Interviewer: What surface does this antibody Fv cover?

Designer: A patch on a response regulatory domain-containing protein: a strand, the helix after it, which mixes nonpolar and acidic side chains, and a nearby loop. All structures and outcomes here come from computation, not measurement.

Interviewer: The target sequence is: MPIVADANRPAVLRVLVYSSDSDTRRQVTMALGKHPHPDLPPFEYLEVATAPVVIEQLDAGGIDLVILDGEAAPTGGLGLAKQLKDEIASCPPILVLTARADDAWLANWSRAEAAVSHPIDPFRLTEAVTGLLRRPAA

The starting Fv is: VH: EVQLQQSGAELVRAGSSVKMSCKASGYTFTRYSMNWVKQRPGQGLEWIGYISASTGYTKYNEKFKGKTTLTVDKSSSTAYMQLRSLTSEDSAVYFCARLGDEAEYGNFAYWGQGTTLTVSS VL: DISMTQGTSSLSARLGDRVTISCRASQDIDKALNWYQQKPDGTVSLLIYYTDELESGVPSRFSGSGSGTDYSLTISTLEQEDIATYFCQQAYTFPYTFGGGTKLEIK

Folding the sequences together gives this model.
Amino acid sequence: MPIVADANRPAVLRVLVYSSDSDTRRQVTMALGKHPHPDLPPFEYLEVATAPVVIEQLDAGGIDLVILDGEAAPTGGLGLAKQLKDEIASCPPILVLTARADDAWLANWSRAEAAVSHPIDPFRLTEAVTGLLRRPAA
Amino acid sequence: EVQLQQSGAELVRAGSSVKMSCKASGYTFTRYSMNWVKQRPGQGLEWIGYISASTGYTKYNEKFKGKTTLTVDKSSSTAYMQLRSLTSEDSAVYFCARLGDEAEYGNFAYWGQGTTLTVSS
Amino acid sequence: DISMTQGTSSLSARLGDRVTISCRASQDIDKALNWYQQKPDGTVSLLIYYTDELESGVPSRFSGSGSGTDYSLTISTLEQEDIATYFCQQAYTFPYTFGGGTKLEIK
Repeated sequence: MPIVADANRPAVLRVLVYSSDSDTRRQVTMALGKHPHPDLPPFEYLEVATAPVVIEQLDAGGIDLVILDGEAAPTGGLGLAKQLKDEIASCPPILVLTARADDAWLANWSRAEAAVSHPIDPFRLTEAVTGLLRRPAA
Repeated sequence: EVQLQQSGAELVRAGSSVKMSCKASGYTFTRYSMNWVKQRPGQGLEWIGYISASTGYTKYNEKFKGKTTLTVDKSSSTAYMQLRSLTSEDSAVYFCARLGDEAEYGNFAYWGQGTTLTVSS
Repeated sequence: DISMTQGTSSLSARLGDRVTISCRASQDIDKALNWYQQKPDGTVSLLIYYTDELESGVPSRFSGSGSGTDYSLTISTLEQEDIATYFCQQAYTFPYTFGGGTKLEIK
């Protein structure tokens, strides 16, 4: 499609952050900040505390990245990732926050594109997020 | 101020269909889903489902699939609910409701006044 | 589906009493619990969201508490305007479900 690249780039990336724990949501948004990488548009965050609202927001469209806290709702967070991948045809990339570093195989089961373990390390989280969003193509 | 104004009471025959409306004002209609809730006397409240005003995508409580159809008209900021094959079990007050401005908790902060449906045999 | 059980369907109390209304979920709902008031004229309004967060404009005599499966709404000092039916609602998973309601009367 021979369109101007600027017309295809969003002015903001909308990032949904799901956790039942507001401190966890704050740690994520503070770790990433408004401008996590100079090659990306600024981030706009949507904080969500319950799984039904995550589903509703993805049904409404316009979300560029989903970060799901597996710790706050362990079965729910990983199960939610799998549900979203199964049910949302154009599901955005999903990053899961896991309880331990060796839980990465559970993130693969859920078909999440990335996992970062608690406690949240801002460097590792930013590296994972920017890796997902700076992929070549499109 | 957010207002949800519902259509008036309905008296309809069993076996027919009815379509009721919920007109929204005081906010950007396409930013929020519209939820519907049924209240039968002595039965409490039942969530029927929602419709995304931006995409038209619907989610139904399984109990109401096949009974209900949710639609929106963006140009008039109005949500509609149609009930089909009416029986006496459908006699109830029906509310439209919207999640709060900070909707992350699944909390219905705004409610219409309700539409009373009476199904006669 | 998660069933929500309110311990009593009706409750009578005197003006000035401390009133507690209970709500039990059939499974852990991780504090995703909201409370609503329905006045006698049928008007429904949100009181408390996410277990204990007070909705704007709601009097401070209302409070919520709980965790896991057990939740409660407390009115510290009952007033005449609190005559209503109170419903709990879980927002943990679809479908959203409500308790059967507790009708509060002043004796």

Numbering runs sequentially along each chain. Binder residues are marked VH or VL; the rest are the target's.

VH Glu104 lies against Val48 and Ala49 and pairs backbones with Ala49 and Thr50. VH Tyr105 touches Ala49, and VL Tyr50 hydrogen-bonds to Ser20's backbone. Does putting isoleucine, arginine and arginine in their respective places impair binding?

Designer: Yes, predicted binding is badly impaired. No reliable pose emerges, so no single change can be blamed.

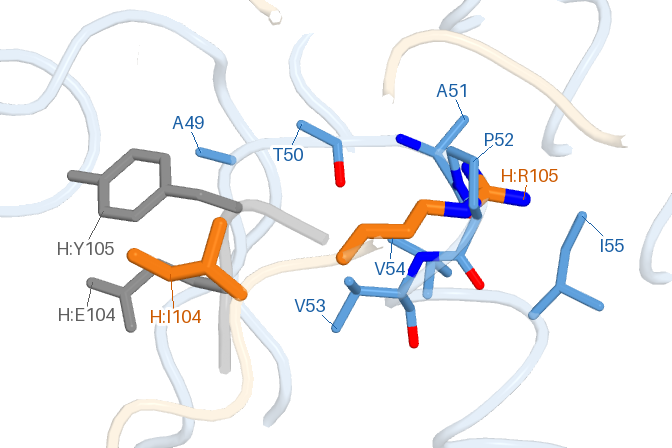
Isoleucine at VH 104 and arginine at VH 105, overlaid on the parent's pose near target Ala49 to Ile55, with old side chains gray, new ones orange and target residues blue. Dashes in these pictures mark polar contacts in a single prediction; the text counts only contacts that most of the models share.

Interviewer: VH Tyr50 rests on Glu56 and hydrogen-bonds to Asp59. Should phenylalanine go in its place?

Designer: No; it seems to undermine predicted binding severely, leaving the pose uncertain. Only the hydroxyl is removed, so its bond to Asp59 probably matters.

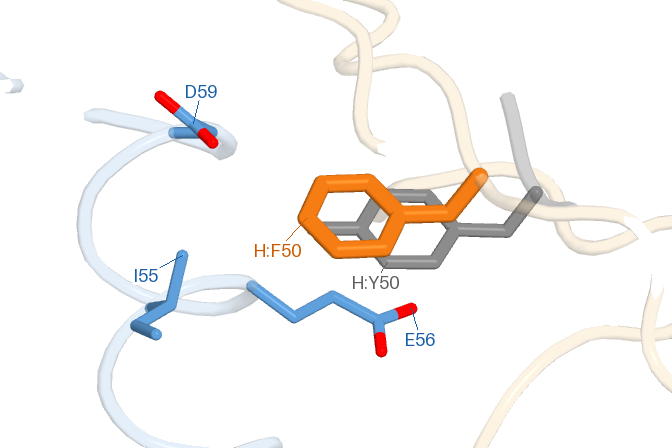
Phenylalanine in place of VH Tyr50, near target Ile55, Glu56 and Asp59.

Interviewer: VH Tyr57 contacts Asp59, and VL Phe94 covers Pro52 and Ile55. What happens with phenylalanine and threonine in their respective places, plus tyrosine in place of the strand-pairing VH Glu104?

Designer: Predicted affinity falls sharply. Without a dependable pose, the cause stays open.

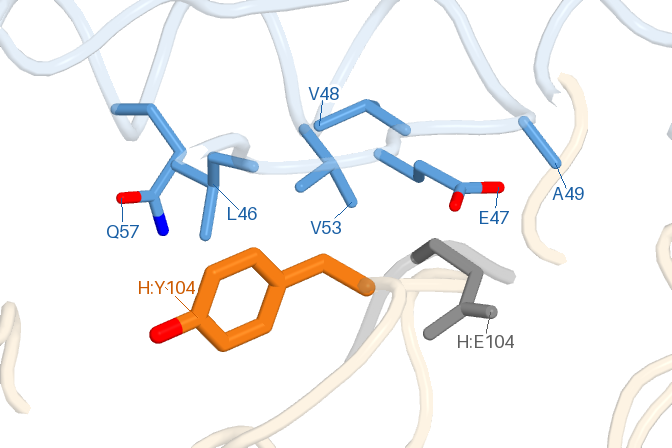
Tyrosine in place of VH Glu104, near target Leu46 to Ala49.

Interviewer: VL Tyr92 grazes Ala51 and Pro52. So if I introduce alanine in its place, does binding go down?

Designer: No, it is predicted to go up greatly, and this becomes the parent. The alanine sits against Pro74. Perhaps the bulky ring hinders a close fit.

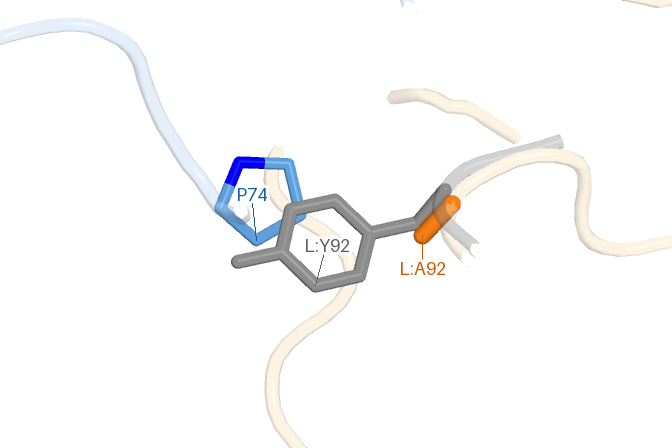
Alanine in place of VL Tyr92, beside target Pro74.

Interviewer: Is binding worse or better with asparagine in place of VH Tyr57, which leans on Asp59, and serine in place of VH Gly100, which has no lasting contact?

Designer: Better, by prediction, and both carry forward. Asparagine keeps the contact and adds a hydrogen bond to Asp59's backbone, while serine stays unengaged. That bond may help, though neither change is tested alone.

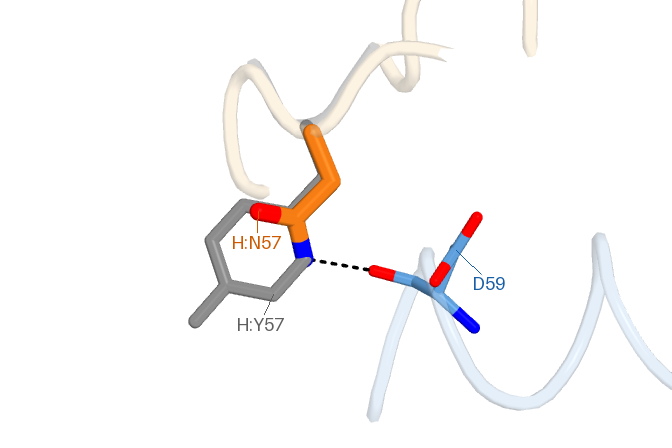
Asparagine in place of VH Tyr57, beside target Asp59.

Interviewer: Does histidine in place of that VH Asn57, bonded to Asp59, impair binding?

Designer: No; modelled binding is left about intact, and the parent stays. Histidine makes the same contacts, suggesting that either hydrogen-bond donor serves.

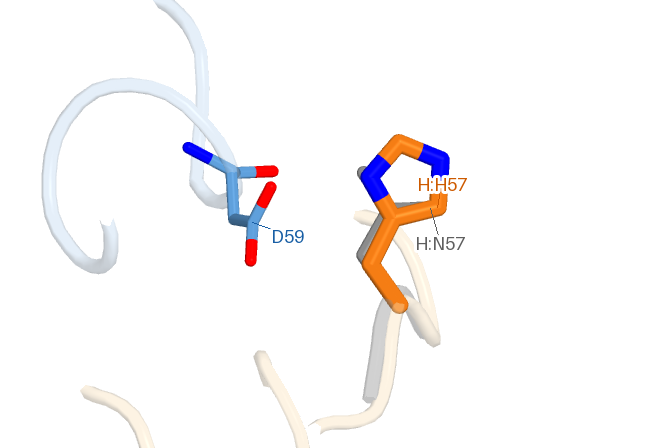
Histidine in place of VH Asn57, beside target Asp59.

Interviewer: VH Ser33 hydrogen-bonds to Glu56, VH Tyr105 touches Ala49 and now bonds to Arg25, and VL Phe94 covers Pro52 and Ile55. Should tyrosine, tryptophan and tyrosine, respectively, take their places?

Designer: No; they seem to weaken predicted binding drastically, with no trustworthy pose. All three are larger, so crowding is plausible.

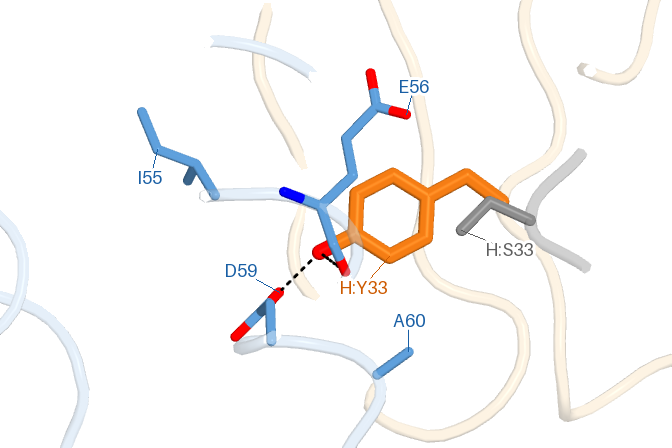
Tyrosine in place of VH Ser33, near target Glu56, Asp59 and Ala60.

Interviewer: VH Tyr50 holds Glu56 and Asp59, VH Leu99 brushes Val53 and Glu56, and VH Glu104 now forms a salt bridge with Arg25, close to the like-charged Glu47. What happens with aspartate, arginine and valine in their respective places?

Designer: Computed affinity falls. Arginine gains a salt bridge to Glu56 and valine keeps the Ala49 backbone bond, but aspartate loses contact and the Arg25 bridge disappears. Those losses probably outweigh the gain.

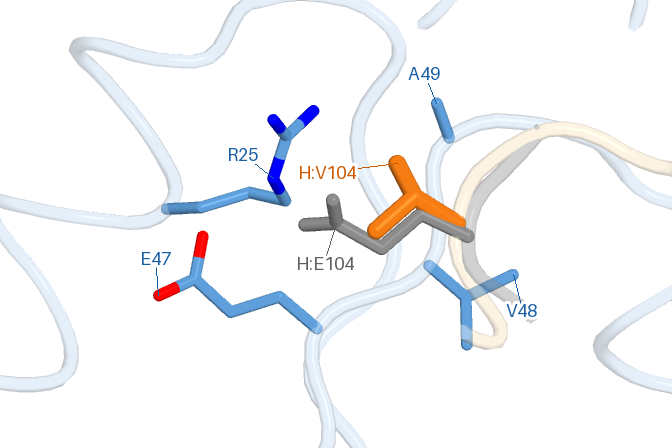
Valine in place of VH Glu104, near target Arg25, Glu47 and Ala49.

Interviewer: VH Ser54 bonds to Ala60's backbone, VH Glu104 pairs with Arg25, and VH Gly106 skims Thr50 and Val53. If I introduce glycine, lysine and leucine, respectively, does binding go down?

Designer: Yes, it drops in the prediction. Leucine reaches Val53 and lysine keeps the Ala49 backbone bond, but the Ala60 bond and Arg25 bridge vanish, which may explain the decline.

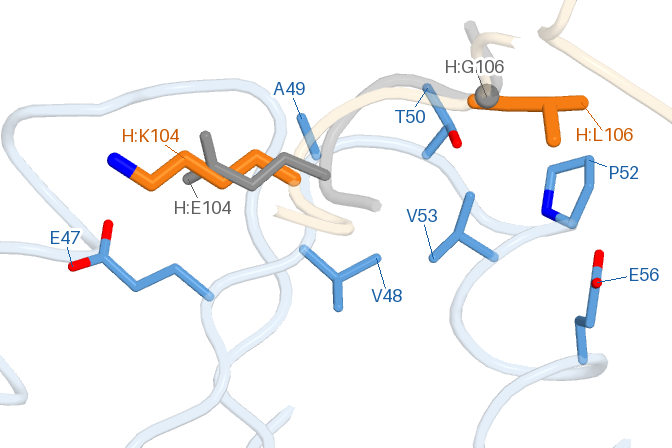
Lysine at VH 104 and leucine at VH 106, near target Glu47, Ala49 and Val53.

Interviewer: VH Ser33, VH Ser54 and VH Tyr105 hydrogen-bond to Glu56, Ala60 and Arg25, in that order. Is binding worse or better with proline, aspartate and methionine in their places?

Designer: Much worse, as modelled. Proline still rests on Glu56 and methionine on Ala49, but aspartate hardly reaches Ala60, and those hydrogen bonds are gone. Packing seems a poor substitute for them.

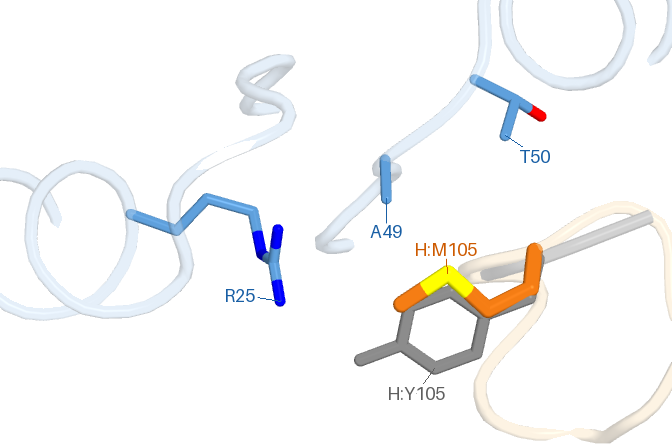
Methionine in place of VH Tyr105, near target Arg25, Ala49 and Thr50.

Interviewer: VL Tyr96 presses against Pro52. Does alanine in its place impair binding?

Designer: Yes, predicted binding is impaired. Alanine makes no stable contact, presumably being too short to reach the proline, whose ring suits an aromatic partner.

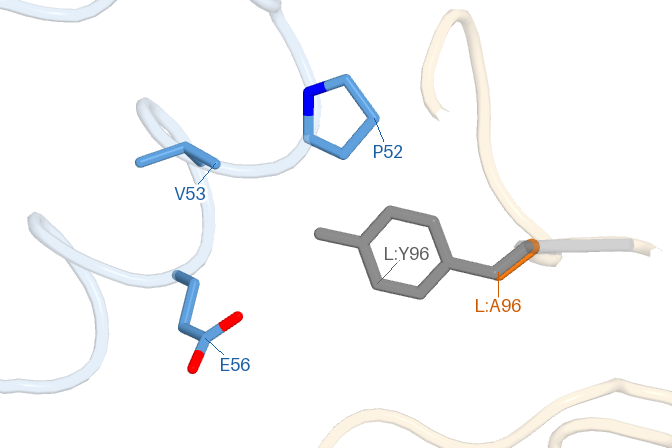
Alanine in place of VL Tyr96, near target Pro52, Val53 and Glu56.

Interviewer: Should threonine go in place of VH Tyr105, which meets Arg25 and Ala49, along with tyrosine in place of VL Ala92, which meets Pro74?

Designer: No; the pair seems to undermine computed binding heavily. Threonine loses the Arg25 bond and scarcely touches Ala49. Tyrosine still contacts Pro74 but reverses an earlier gain, so both may contribute.

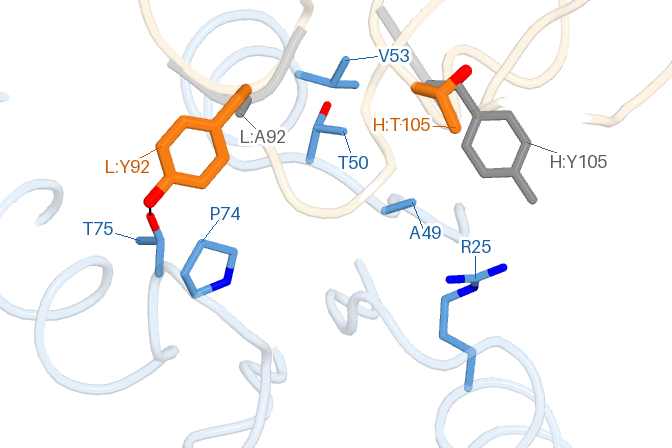
Tyrosine at VL 92 and threonine at VH 105, near target Arg25, Ala49 and Pro74.

Interviewer: VL Thr93 only grazes Pro52. What happens with serine in its place?

Designer: Predicted affinity holds roughly steady, so the parent stays. Serine is equally peripheral, suggesting that threonine's methyl adds little.

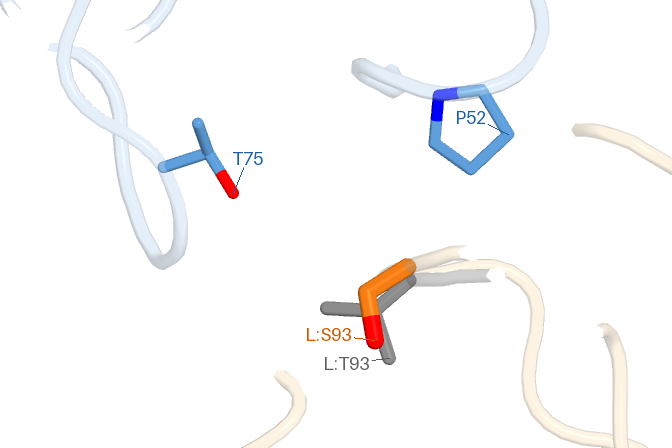
Serine in place of VL Thr93, near target Pro52 and Thr75.

Interviewer: So if I introduce leucine in place of VL Phe94, over Pro52 and Ile55, does binding go down?

Designer: No, it is expected to stay about level, and the parent is kept. Leucine retains Pro52 but loses Ile55, while new bonds form elsewhere, to Asp59 and Thr50. Those may compensate, or covering Pro52 may suffice.

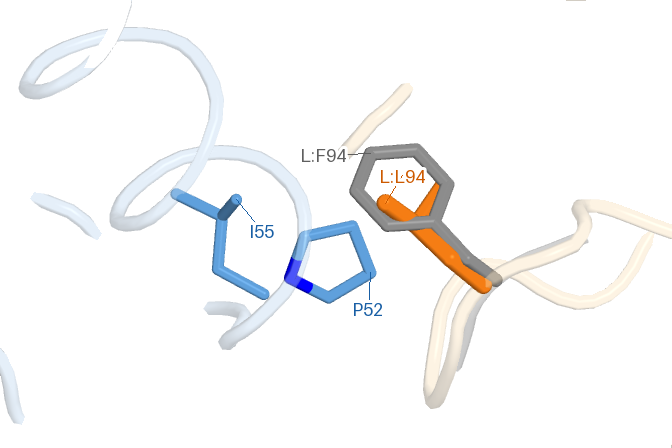
Leucine in place of VL Phe94, near target Pro52 and Ile55.

Interviewer: VH Gly106 skims Thr50 and Val53, VL Asp30 lies on Ala73 and Pro74, and VL Ala32 hardly reaches Thr50. Is binding worse or better with aspartate, serine and leucine in their respective places?

Designer: Better, in the prediction, and this round supplies the new parent. Aspartate hydrogen-bonds to Thr50 and contacts Val53, leucine spans Thr50 and Pro74, and serine keeps Pro74. Elsewhere, VH Lys59 gains a salt bridge to Glu87 and VL Tyr50 loses its Ser20 bond. Filling space around Thr50 plausibly helps, though no change is isolated.

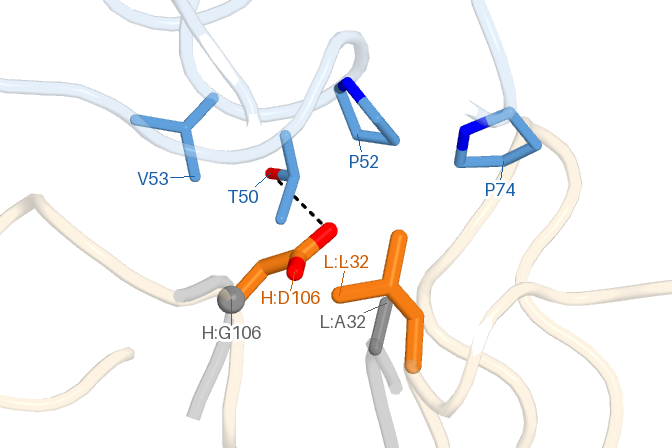
Aspartate at VH 106 and leucine at VL 32, near target Thr50, Val53 and Pro74.

Interviewer: VH Glu104 bridges to Arg25, VL Ile29 brushes Pro74, and VL Tyr96 rests on Pro52. Does putting glutamine, glutamine and arginine in their respective places impair binding?

Designer: Yes, modelled binding is impaired. VH Gln104 reduces the salt bridge to a hydrogen bond, VL Gln29 stays marginal, and VL Arg96 trades Pro52 for a salt bridge to Glu56. That new pairing apparently cannot repay the losses.

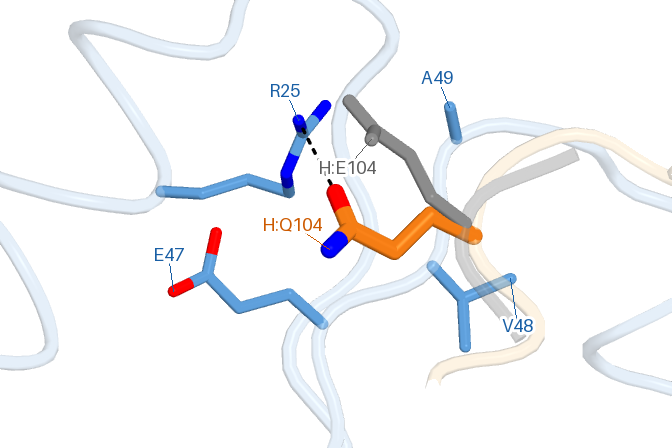
Glutamine in place of VH Glu104, near target Arg25, Glu47 and Ala49.

Interviewer: Which design comes out best?

Designer: The one carrying VH Asn57, Ser100 and Asp106 with VL Ser30, Leu32 and Ala92. It is predicted to bind far better than the start, with a confidently modelled interface.

Its sequence is: VH: EVQLQQSGAELVRAGSSVKMSCKASGYTFTRYSMNWVKQRPGQGLEWIGYISASTGNTKYNEKFKGKTTLTVDKSSSTAYMQLRSLTSEDSAVYFCARLSDEAEYDNFAYWGQGTTLTVSS VL: DISMTQGTSSLSARLGDRVTISCRASQDISKLLNWYQQKPDGTVSLLIYYTDELESGVPSRFSGSGSGTDYSLTISTLEQEDIATYFCQQAATFPYTFGGGTKLEIK

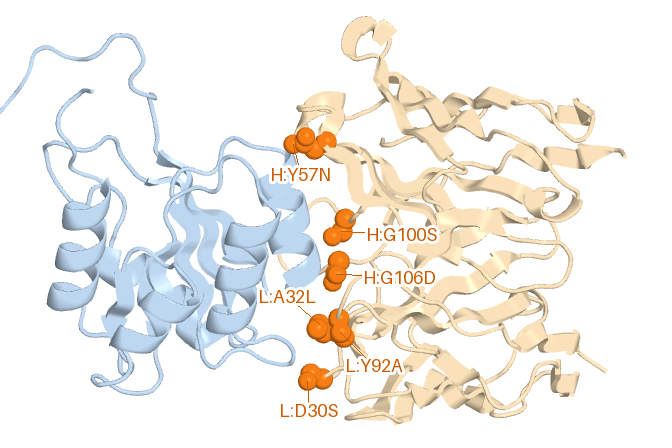
The final complex, target pale blue and binder pale orange, with side chains that differ from the start as orange spheres.

Interviewer: What does this target want from a binder?

Designer: Along Glu56, Asp59 and Ala60, the predictions favor hydrogen-bond donors: tyrosine at VH 50 most clearly, serines at VH 33 and 54, and asparagine or histidine at VH 57. By the strand and Arg25, they favor glutamate at VH 104 and tyrosine at VH 105. Pro52 suits tyrosine at VL 96 and phenylalanine or leucine at VL 94, while Pro74 suits a small residue at VL 92. Around Thr50, VH Asp106 and VL Leu32 are favored as a set with VL Ser30.

They argue against removing the VH Tyr50 hydroxyl or the VL Tyr96 ring, or restoring tyrosine at VL 92. Replacing VH Ser33, Ser54, Glu104 or Tyr105 also looks risky, although that evidence comes only from combined changes.